How does a small protein grip a surface that is both greasy and charged? This site, on a bacterial HipA-like kinase domain-containing protein, has a run of methionine, valine and leucine side chains alongside acidic and basic ones. A binder has to cover the hydrocarbon while giving any charge it buries a substitute for water.

The target: MDDDDVEMFVKLSAGCDQAETNLAREVIAACLAADLGLPVPKPWLVEIPSEIIPVVADAQIADKLRRSSPIAFGSTRTSGFSAWATGQRLSDAMRPTASGVLLFDAVIQNPDRRADNPNCLISGNELRIIDHELAFMHKMVLLWTAPWVLGGMKDLETPGRHIFVQELKGTPIDFSSIKSQWNSLSDARLKEYEGSIPSEWATAHADVHAALKLIADARDNIDDCIKELGRILT

The starting binder, a 116-residue nanobody: QVQLVESGGGLVQPGGRLRLSCAASGFTDKILYVQWYRQSPGTERELVAAIRMFSGNADYGDSVKGRFTISRDNAKTTVYLEMNSLKPEDTATYYCSAIAKGVLYWGRGTQVTVSS

The two are predicted to dock like this:
Amino acid sequence: MDDDDVEMFVKLSAGCDQAETNLAREVIAACLAADLGLPVPKPWLVEIPSEIIPVVADAQIADKLRRSSPIAFGSTRTSGFSAWATGQRLSDAMRPTASGVLLFDAVIQNPDRRADNPNCLISGNELRIIDHELAFMHKMVLLWTAPWVLGGMKDLETPGRHIFVQELKGTPIDFSSIKSQWNSLSDARLKEYEGSIPSEWATAHADVHAALKLIADARDNIDDCIKELGRILT
Amino acid sequence: QVQLVESGGGLVQPGGRLRLSCAASGFTDKILYVQWYRQSPGTERELVAAIRMFSGNADYGDSVKGRFTISRDNAKTTVYLEMNSLKPEDTATYYCSAIAKGVLYWGRGTQVTVSS
Repeated sequence: MDDDDVEMFVKLSAGCDQAETNLAREVIAACLAADLGLPVPKPWLVEIPSEIIPVVADAQIADKLRRSSPIAFGSTRTSGFSAWATGQRLSDAMRPTASGVLLFDAVIQNPDRRADNPNCLISGNELRIIDHELAFMHKMVLLWTAPWVLGGMKDLETPGRHIFVQELKGTPIDFSSIKSQWNSLSDARLKEYEGSIPSEWATAHADVHAALKLIADARDNIDDCIKELGRILT
Repeated sequence: QVQLVESGGGLVQPGGRLRLSCAASGFTDKILYVQWYRQSPGTERELVAAIRMFSGNADYGDSVKGRFTISRDNAKTTVYLEMNSLKPEDTATYYCSAIAKGVLYWGRGTQVTVSS
């Protein structure tokens, strides 16, 4: 594009600490997805100067801005894509991306890419994955079983729990490329994800550490994650 | 306003049964997980059972496995704990908690007493 403007969707913290944690989860998930070669829209940290709030015409939006952290999460707008719809099928061209996304969602504990809430956009054979704010909540879920343990992905057996499971079941899947991407994640790179979290979201610190530990542990056990996902898809 | 209200507690003899309910109201976001805990005086809170609200998949603490069953209604607004073969050591205050949009909510608890 010749101009410098970027259209994006912006997610505000709306003045509560849990929302800062959700924004931090979005950043961590987007960084990881990008490093894995998965089709996430470009993430942004968006500074919202207090000077613009008085000129916002919509009073509800102005109030939300006032209650929010001065740093928000942005996601580049994806033009020409539509929501994944009921009955949508995977083409052969989409299967490598879909299998990588499924592994990614299983590892990060994303509960929210469901048939009734796909959080996935499509245009022809191209996919985009969005809305990862509910990932990495494993520390809050008691009796949680890691995805690299036998039975750790059992929730994916439920019809509609993940939009790609039914389409991938019973098909030959080559995980070698996504496995290589997982194995390439250095500890230094994961520390860079931590550095991407603005200090304005200080209440998210413990949850960021929990997310990074999950990512590192899954990387170090990626063969077992793939084995457990293979069990689900048979 | 967001509320979790437990009910169904009471006094029961050993070997008896009870059904606890946890009714959720005021939630604008989907409830993702519901968990039952219990606590006896002078002890730490113990996990009893958990349910994933979308799938209905349940997990149980070792002390209650095979005797207790967690489930939810079709509207996903009420979670139940069916307690069978009750023992005196099941005597406790039972709490439900819910996770919605990254936030942990707690109910006020309901008393279960198992004695002859």

Residues are numbered sequentially along each chain, without an antibody numbering scheme, and CDR1 to CDR3 are the nanobody's binding loops. Every structure, and every gain, loss or tie, is a computational estimate rather than a measurement. Each design is built from the running best and compared with it.

With F54M, the binder likely ranks below the running best, which is the starting sequence. In CDR2, F54 lies against the target's R114, G160 and R161, and with methionine the complex cannot be modelled reliably. In this setting, a flat ring may steady the loop against the arginines better than a flexible chain does.

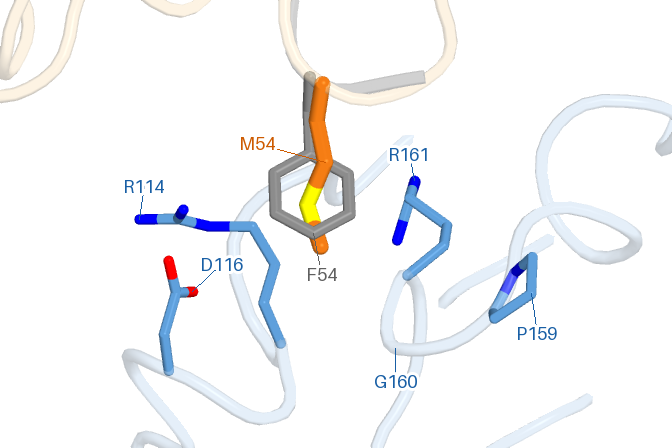
F54M near the target's R114, G160 and R161, with the old side chain in gray, the new one in orange and target residues in blue. The close-ups each come from a single predicted structure, whose polar contacts are dashed; the text follows the consensus of the predictions, so the two can differ.

The next design carries N57R, and the binder is predicted to bind less readily. N57, also in CDR2, hydrogen bonds to the target's D155, while the variant's placement is uncertain. Arginine could pair with that aspartate, but the binder's R52 already touches it and the target's K154 is next door, so positive charge may be crowding.

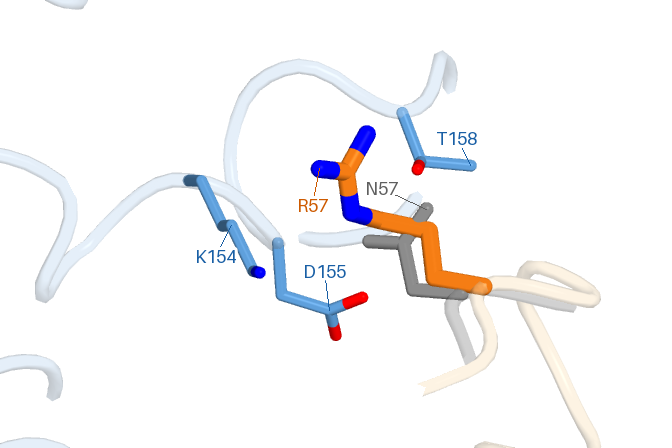
N57R beside the target's K154, D155 and T158.

Were the binder to take on G102V, the predicted result would be a large loss of binding. This CDR3 glycine grazes the target's Q18, N22, R25, L134, M137 and M140, and valine leaves no trustworthy fit. With so many neighbors, there is probably no room for a branched side chain.

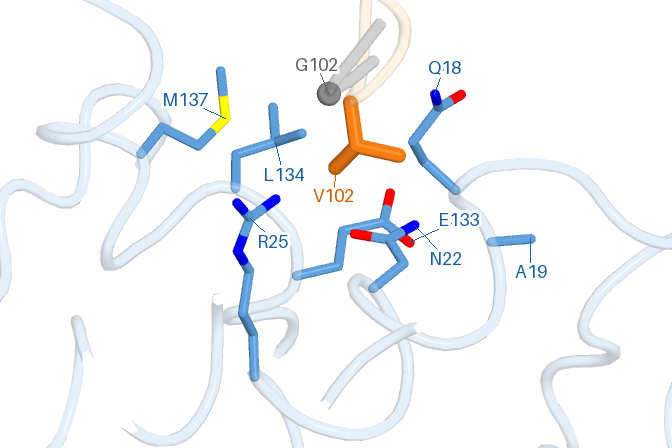
G102V among the target's Q18, N22, L134 and M137.

L32D is expected to weaken the complex greatly. L32, in CDR1, only brushes the target's P111, L134 and M137, yet the aspartate variant finds no convincing position. A carboxylate in these nonpolar surroundings would likely lose water and gain no partner.

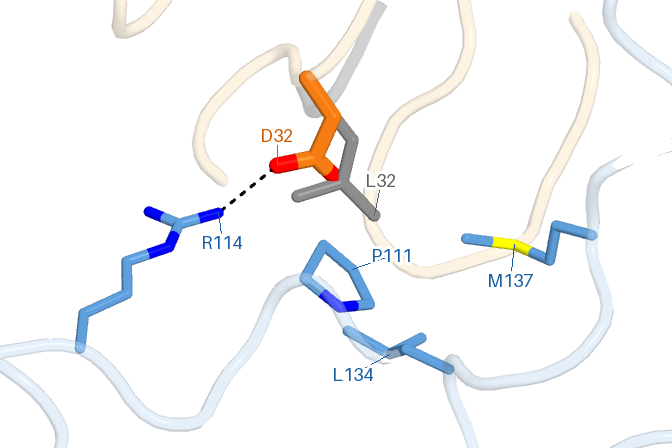
L32D near the target's P111, L134 and M137.

Predicted engagement of the target by the I99F variant falls sharply. The binder's I99, in CDR3, rests on the target's M140, and with phenylalanine the docking becomes unclear. Both side chains are hydrophobic, so the likely trouble is the ring's size and shape.

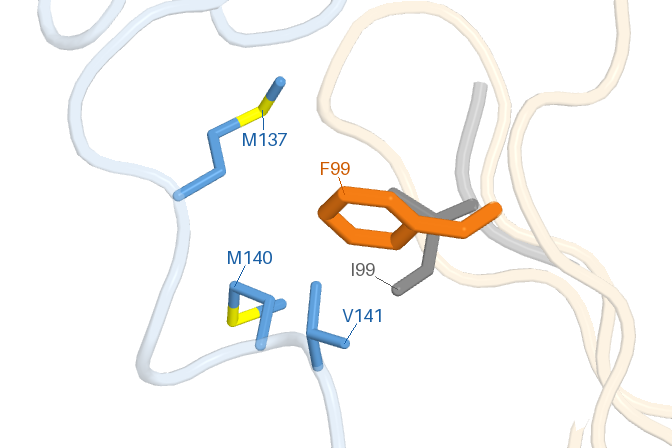
I99F facing the target's M137, M140 and V141.

With L32M, the binder likely ranks alongside the running best, and the change is not kept. Methionine settles onto the target's P111, which leucine only skims. Set beside the aspartate, this suggests that position 32 needs nonpolar character but allows some freedom of shape.

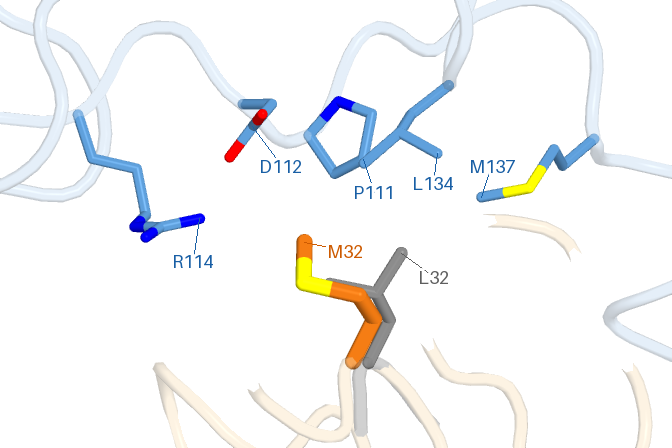
L32M near the target's P111, L134 and M137.

Given Y33F, Q35Y and N57G together, the binder is predicted to bind far less readily. Originally, the binder's Y33 covers the target's V141, Q35 hydrogen bonds to the backbone of the target's L142, and N57 bonds to the target's D155. The variant has no dependable modelled interface. It removes a hydroxyl and two amides at once, so the blame cannot be assigned.

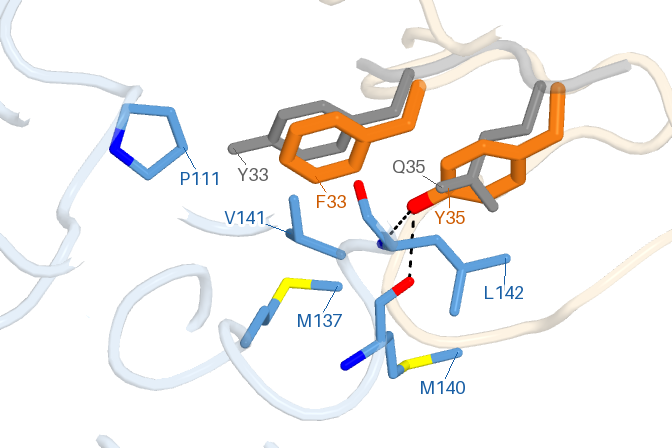
Q35Y and Y33F beside the target's M140, V141 and L142.

Were the binder to adopt S55A, the computed result would be a steep loss of binding. In CDR2, S55 hydrogen bonds to the target's D155 and touches its T158, whereas the alanine variant cannot be placed with confidence. Only a hydroxyl is gone, which suggests that this version of the loop depends on it.

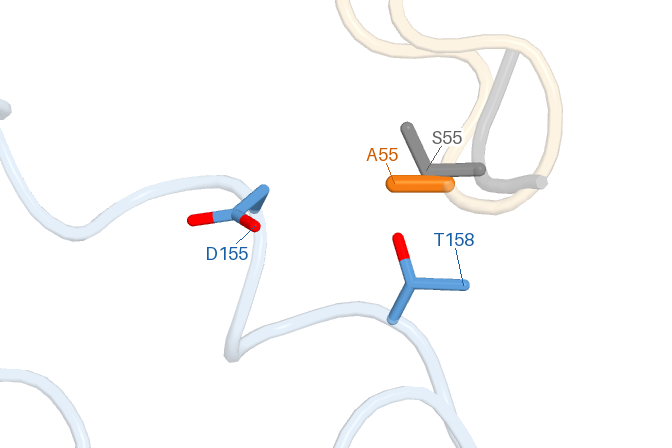
S55A next to the target's D155 and T158.

Q35D is expected to leave the complex much weaker. The CDR1 glutamine reaches the backbone of the target's L142, and with aspartate no clear binding geometry emerges. Aspartate is shorter, cannot donate a hydrogen bond when ionized and brings charge to a greasy stretch, any of which could matter.

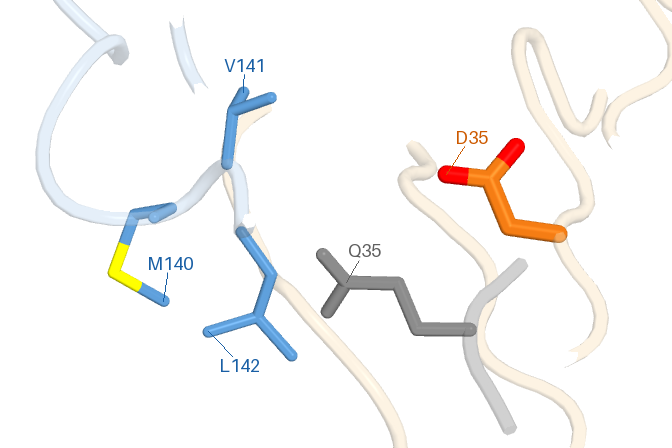
Q35D beside the target's M140, V141 and L142.

Modelled engagement by the variant with S55K, D59Q and V103Q drops a long way. Besides replacing the serine that bonds to the target's D155, it neutralizes the binder's D59, which touches the target's L143 and forms a salt bridge with its K154. It also makes CDR3's V103 polar where it meets the target's Q18. The resulting model is too uncertain to separate these effects.

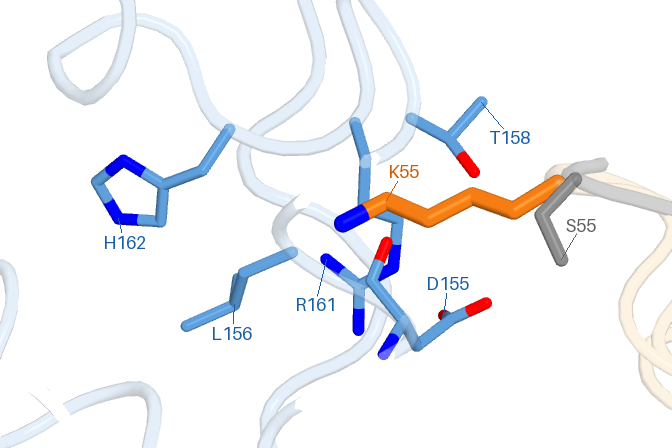
S55K, with the variant laid onto the earlier design's pose, near the target's D155, T158 and R161.

With F54Y, A58S and I99P, the binder likely ranks far below the running best. These add hydroxyls to CDR2 near the target's R114 and K154, and put proline in place of the isoleucine lying on the target's M140. No reliable arrangement is found. Proline might distort the base of CDR3, but none of the three is tested alone.

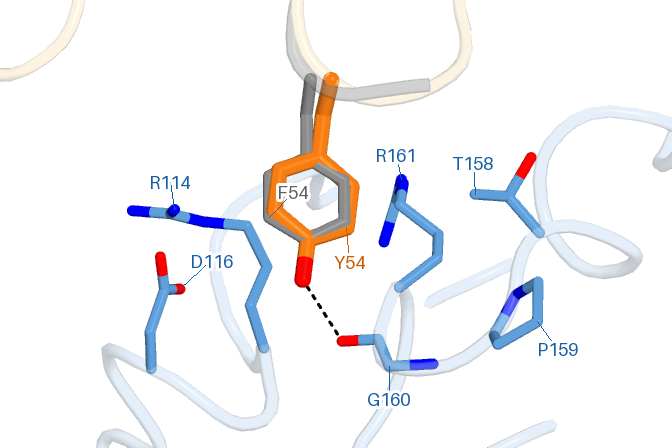
F54Y near the target's R114, G160 and R161.

Carrying Y33S, the binder is predicted to bind much less readily. The tyrosine ring covers the target's V141, and without it the binder's position is unresolved. Serine keeps a hydroxyl but is probably too small to shield that hydrophobic surface.

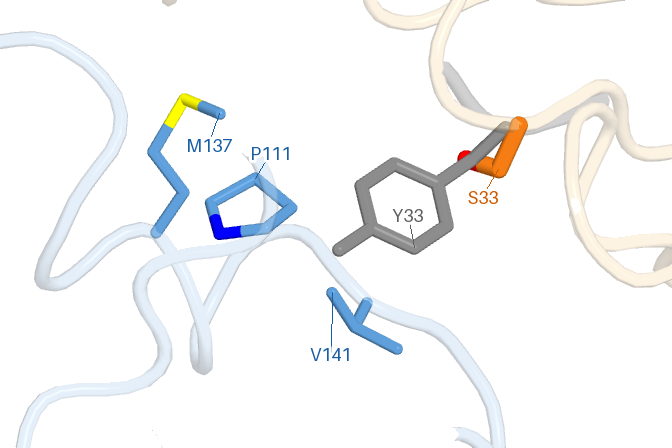
Y33S facing the target's P111, M137 and V141.

Were the binder to take on V103P, the predicted result would be an improvement in binding. Valine sits against the target's Q18, while proline contacts its D17. Elsewhere, the binder's L32, K101 and L104 gain packing against the target's L134, E133 and M140, respectively. Proline restricts the backbone, so it may hold CDR3 in a shape that seats its neighbors better. This design becomes the running best.

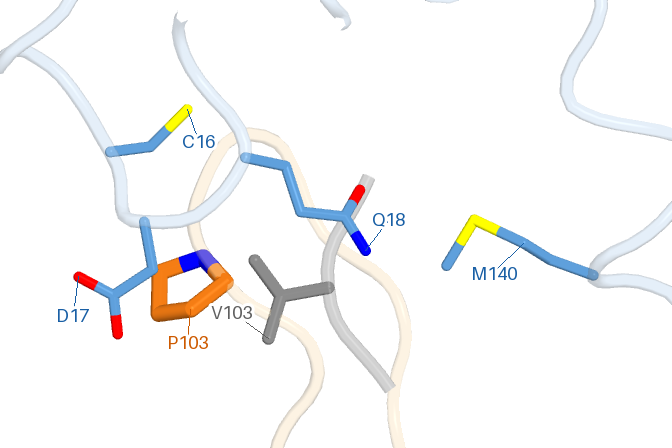
V103P near the target's C16, D17 and Q18.

Adding R52D, N57R and D59G is expected to strengthen the complex. The binder's R52 touches the target's D155 but lies near the like-charged R161. D52 forms a salt bridge with that arginine, though it now sits close to the negative D155. The binder's R57 trades asparagine's hydrogen bond for a salt bridge to D155, bonds to the target's L143 backbone, and lies along L143 and K154 despite the lysine's charge. G59 largely gives up aspartate's contact with L143.

The effects spread. The binder's Y33 and A50 gain contact with the target's L143 and L142, and its K101 switches salt bridges from the target's E133 to D131. The binder's S55 loses its hydrogen bond and I99 leaves the target's M140, so neither contact is indispensable here. N57R alone is predicted to hurt, and removing R52 may be what makes it welcome, although no change can be credited separately. All three join the running best.

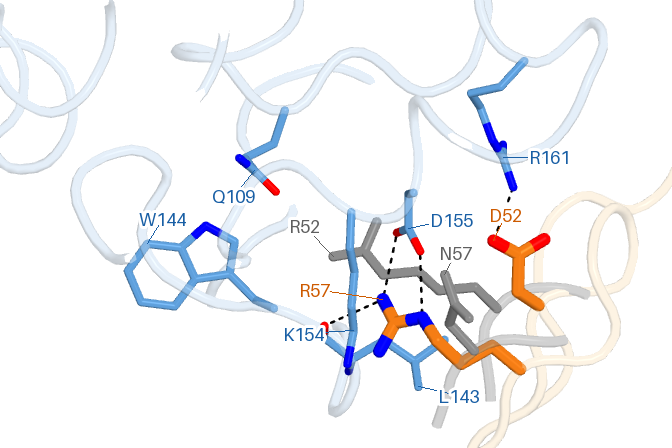
N57R and R52D near the target's L143, K154, D155 and R161.

On this background, predicted engagement by the F54M variant intensifies. Methionine keeps the ring's contacts with the target's R114, T158 and R161 and drops G160, while the binder's K30 and L32 gain packing on the target's R114 and P111. The same change lowers the starting design's ranking, so context matters. Perhaps, with CDR2 anchored by new salt bridges, a flexible chain lets CDR1 settle closer. M54 is carried forward.

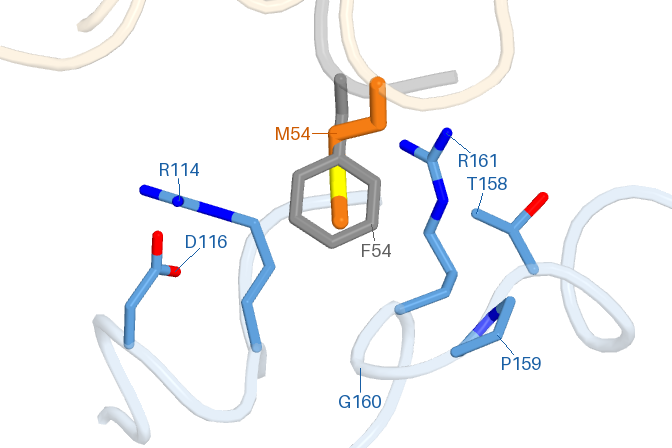
F54M among the target's R114, T158 and R161.

With M54L, R57T and L104E, the binder likely ranks below the running best. L54 retains the target's T158 and R161 but loses R114. T57 hardly reaches the target's L143, giving up arginine's backbone hydrogen bond and salt bridge. In CDR3, E104 gains a hydrogen bond to the target's Q18 but loses leucine's contact with its M140. The binder's K30 and Y33 also leave the target's R114 and V141. These losses plausibly outweigh the new bond, and the changes are not kept.

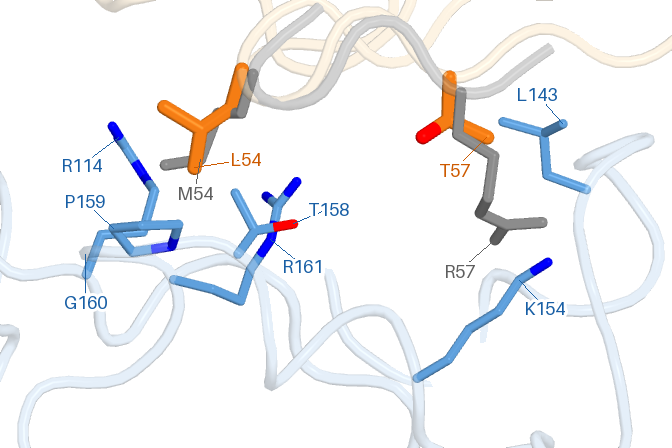
M54L and R57T near the target's R114, L143, K154 and R161.

The best design overall combines R52D, F54M, N57R, D59G and V103P. It has a confidently modelled interface and is predicted to bind far better than the start.

Its sequence: QVQLVESGGGLVQPGGRLRLSCAASGFTDKILYVQWYRQSPGTERELVAAIDMMSGRAGYGDSVKGRFTISRDNAKTTVYLEMNSLKPEDTATYYCSAIAKGPLYWGRGTQVTVSS

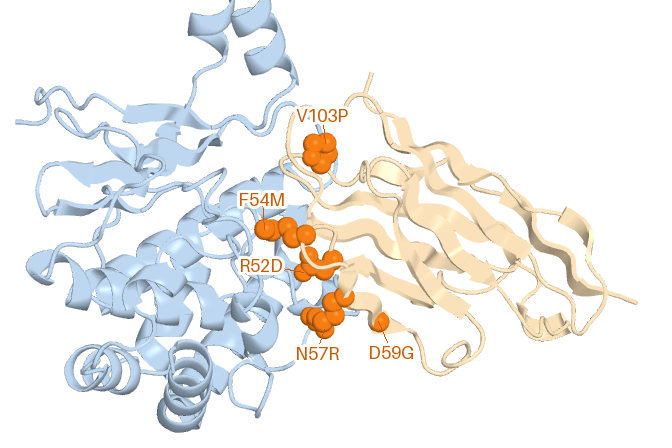
The whole final complex, with the target in pale blue, the binder in pale orange and the side chains that differ from the start as orange spheres.

So what does this target want? The predictions favor nonpolar cover over its hydrophobic residues, from P111 to the stretch between M137 and L143. On the binder, that means leucine or methionine at 32, a tyrosine ring at 33 and isoleucine at 99, supported by L47, A50 and L104, with Q35 hydrogen bonding to the target's backbone. In CDR3 they favor glycine at 102, whose backbone bonds to the target's N22 and E133, followed by proline.

Around that core, they favor matched charges: the binder's D52 with the target's R161, R57 with D155, and K101 with D112 and D131. Serine remains the choice at 55, while R57 and M54 are favored only in the reworked CDR2 that includes D52 and G59. The predictions argue against aspartate at 32 or 35, added bulk at 99 or 102, and stripping away the ring at 33 or the hydroxyl at 55.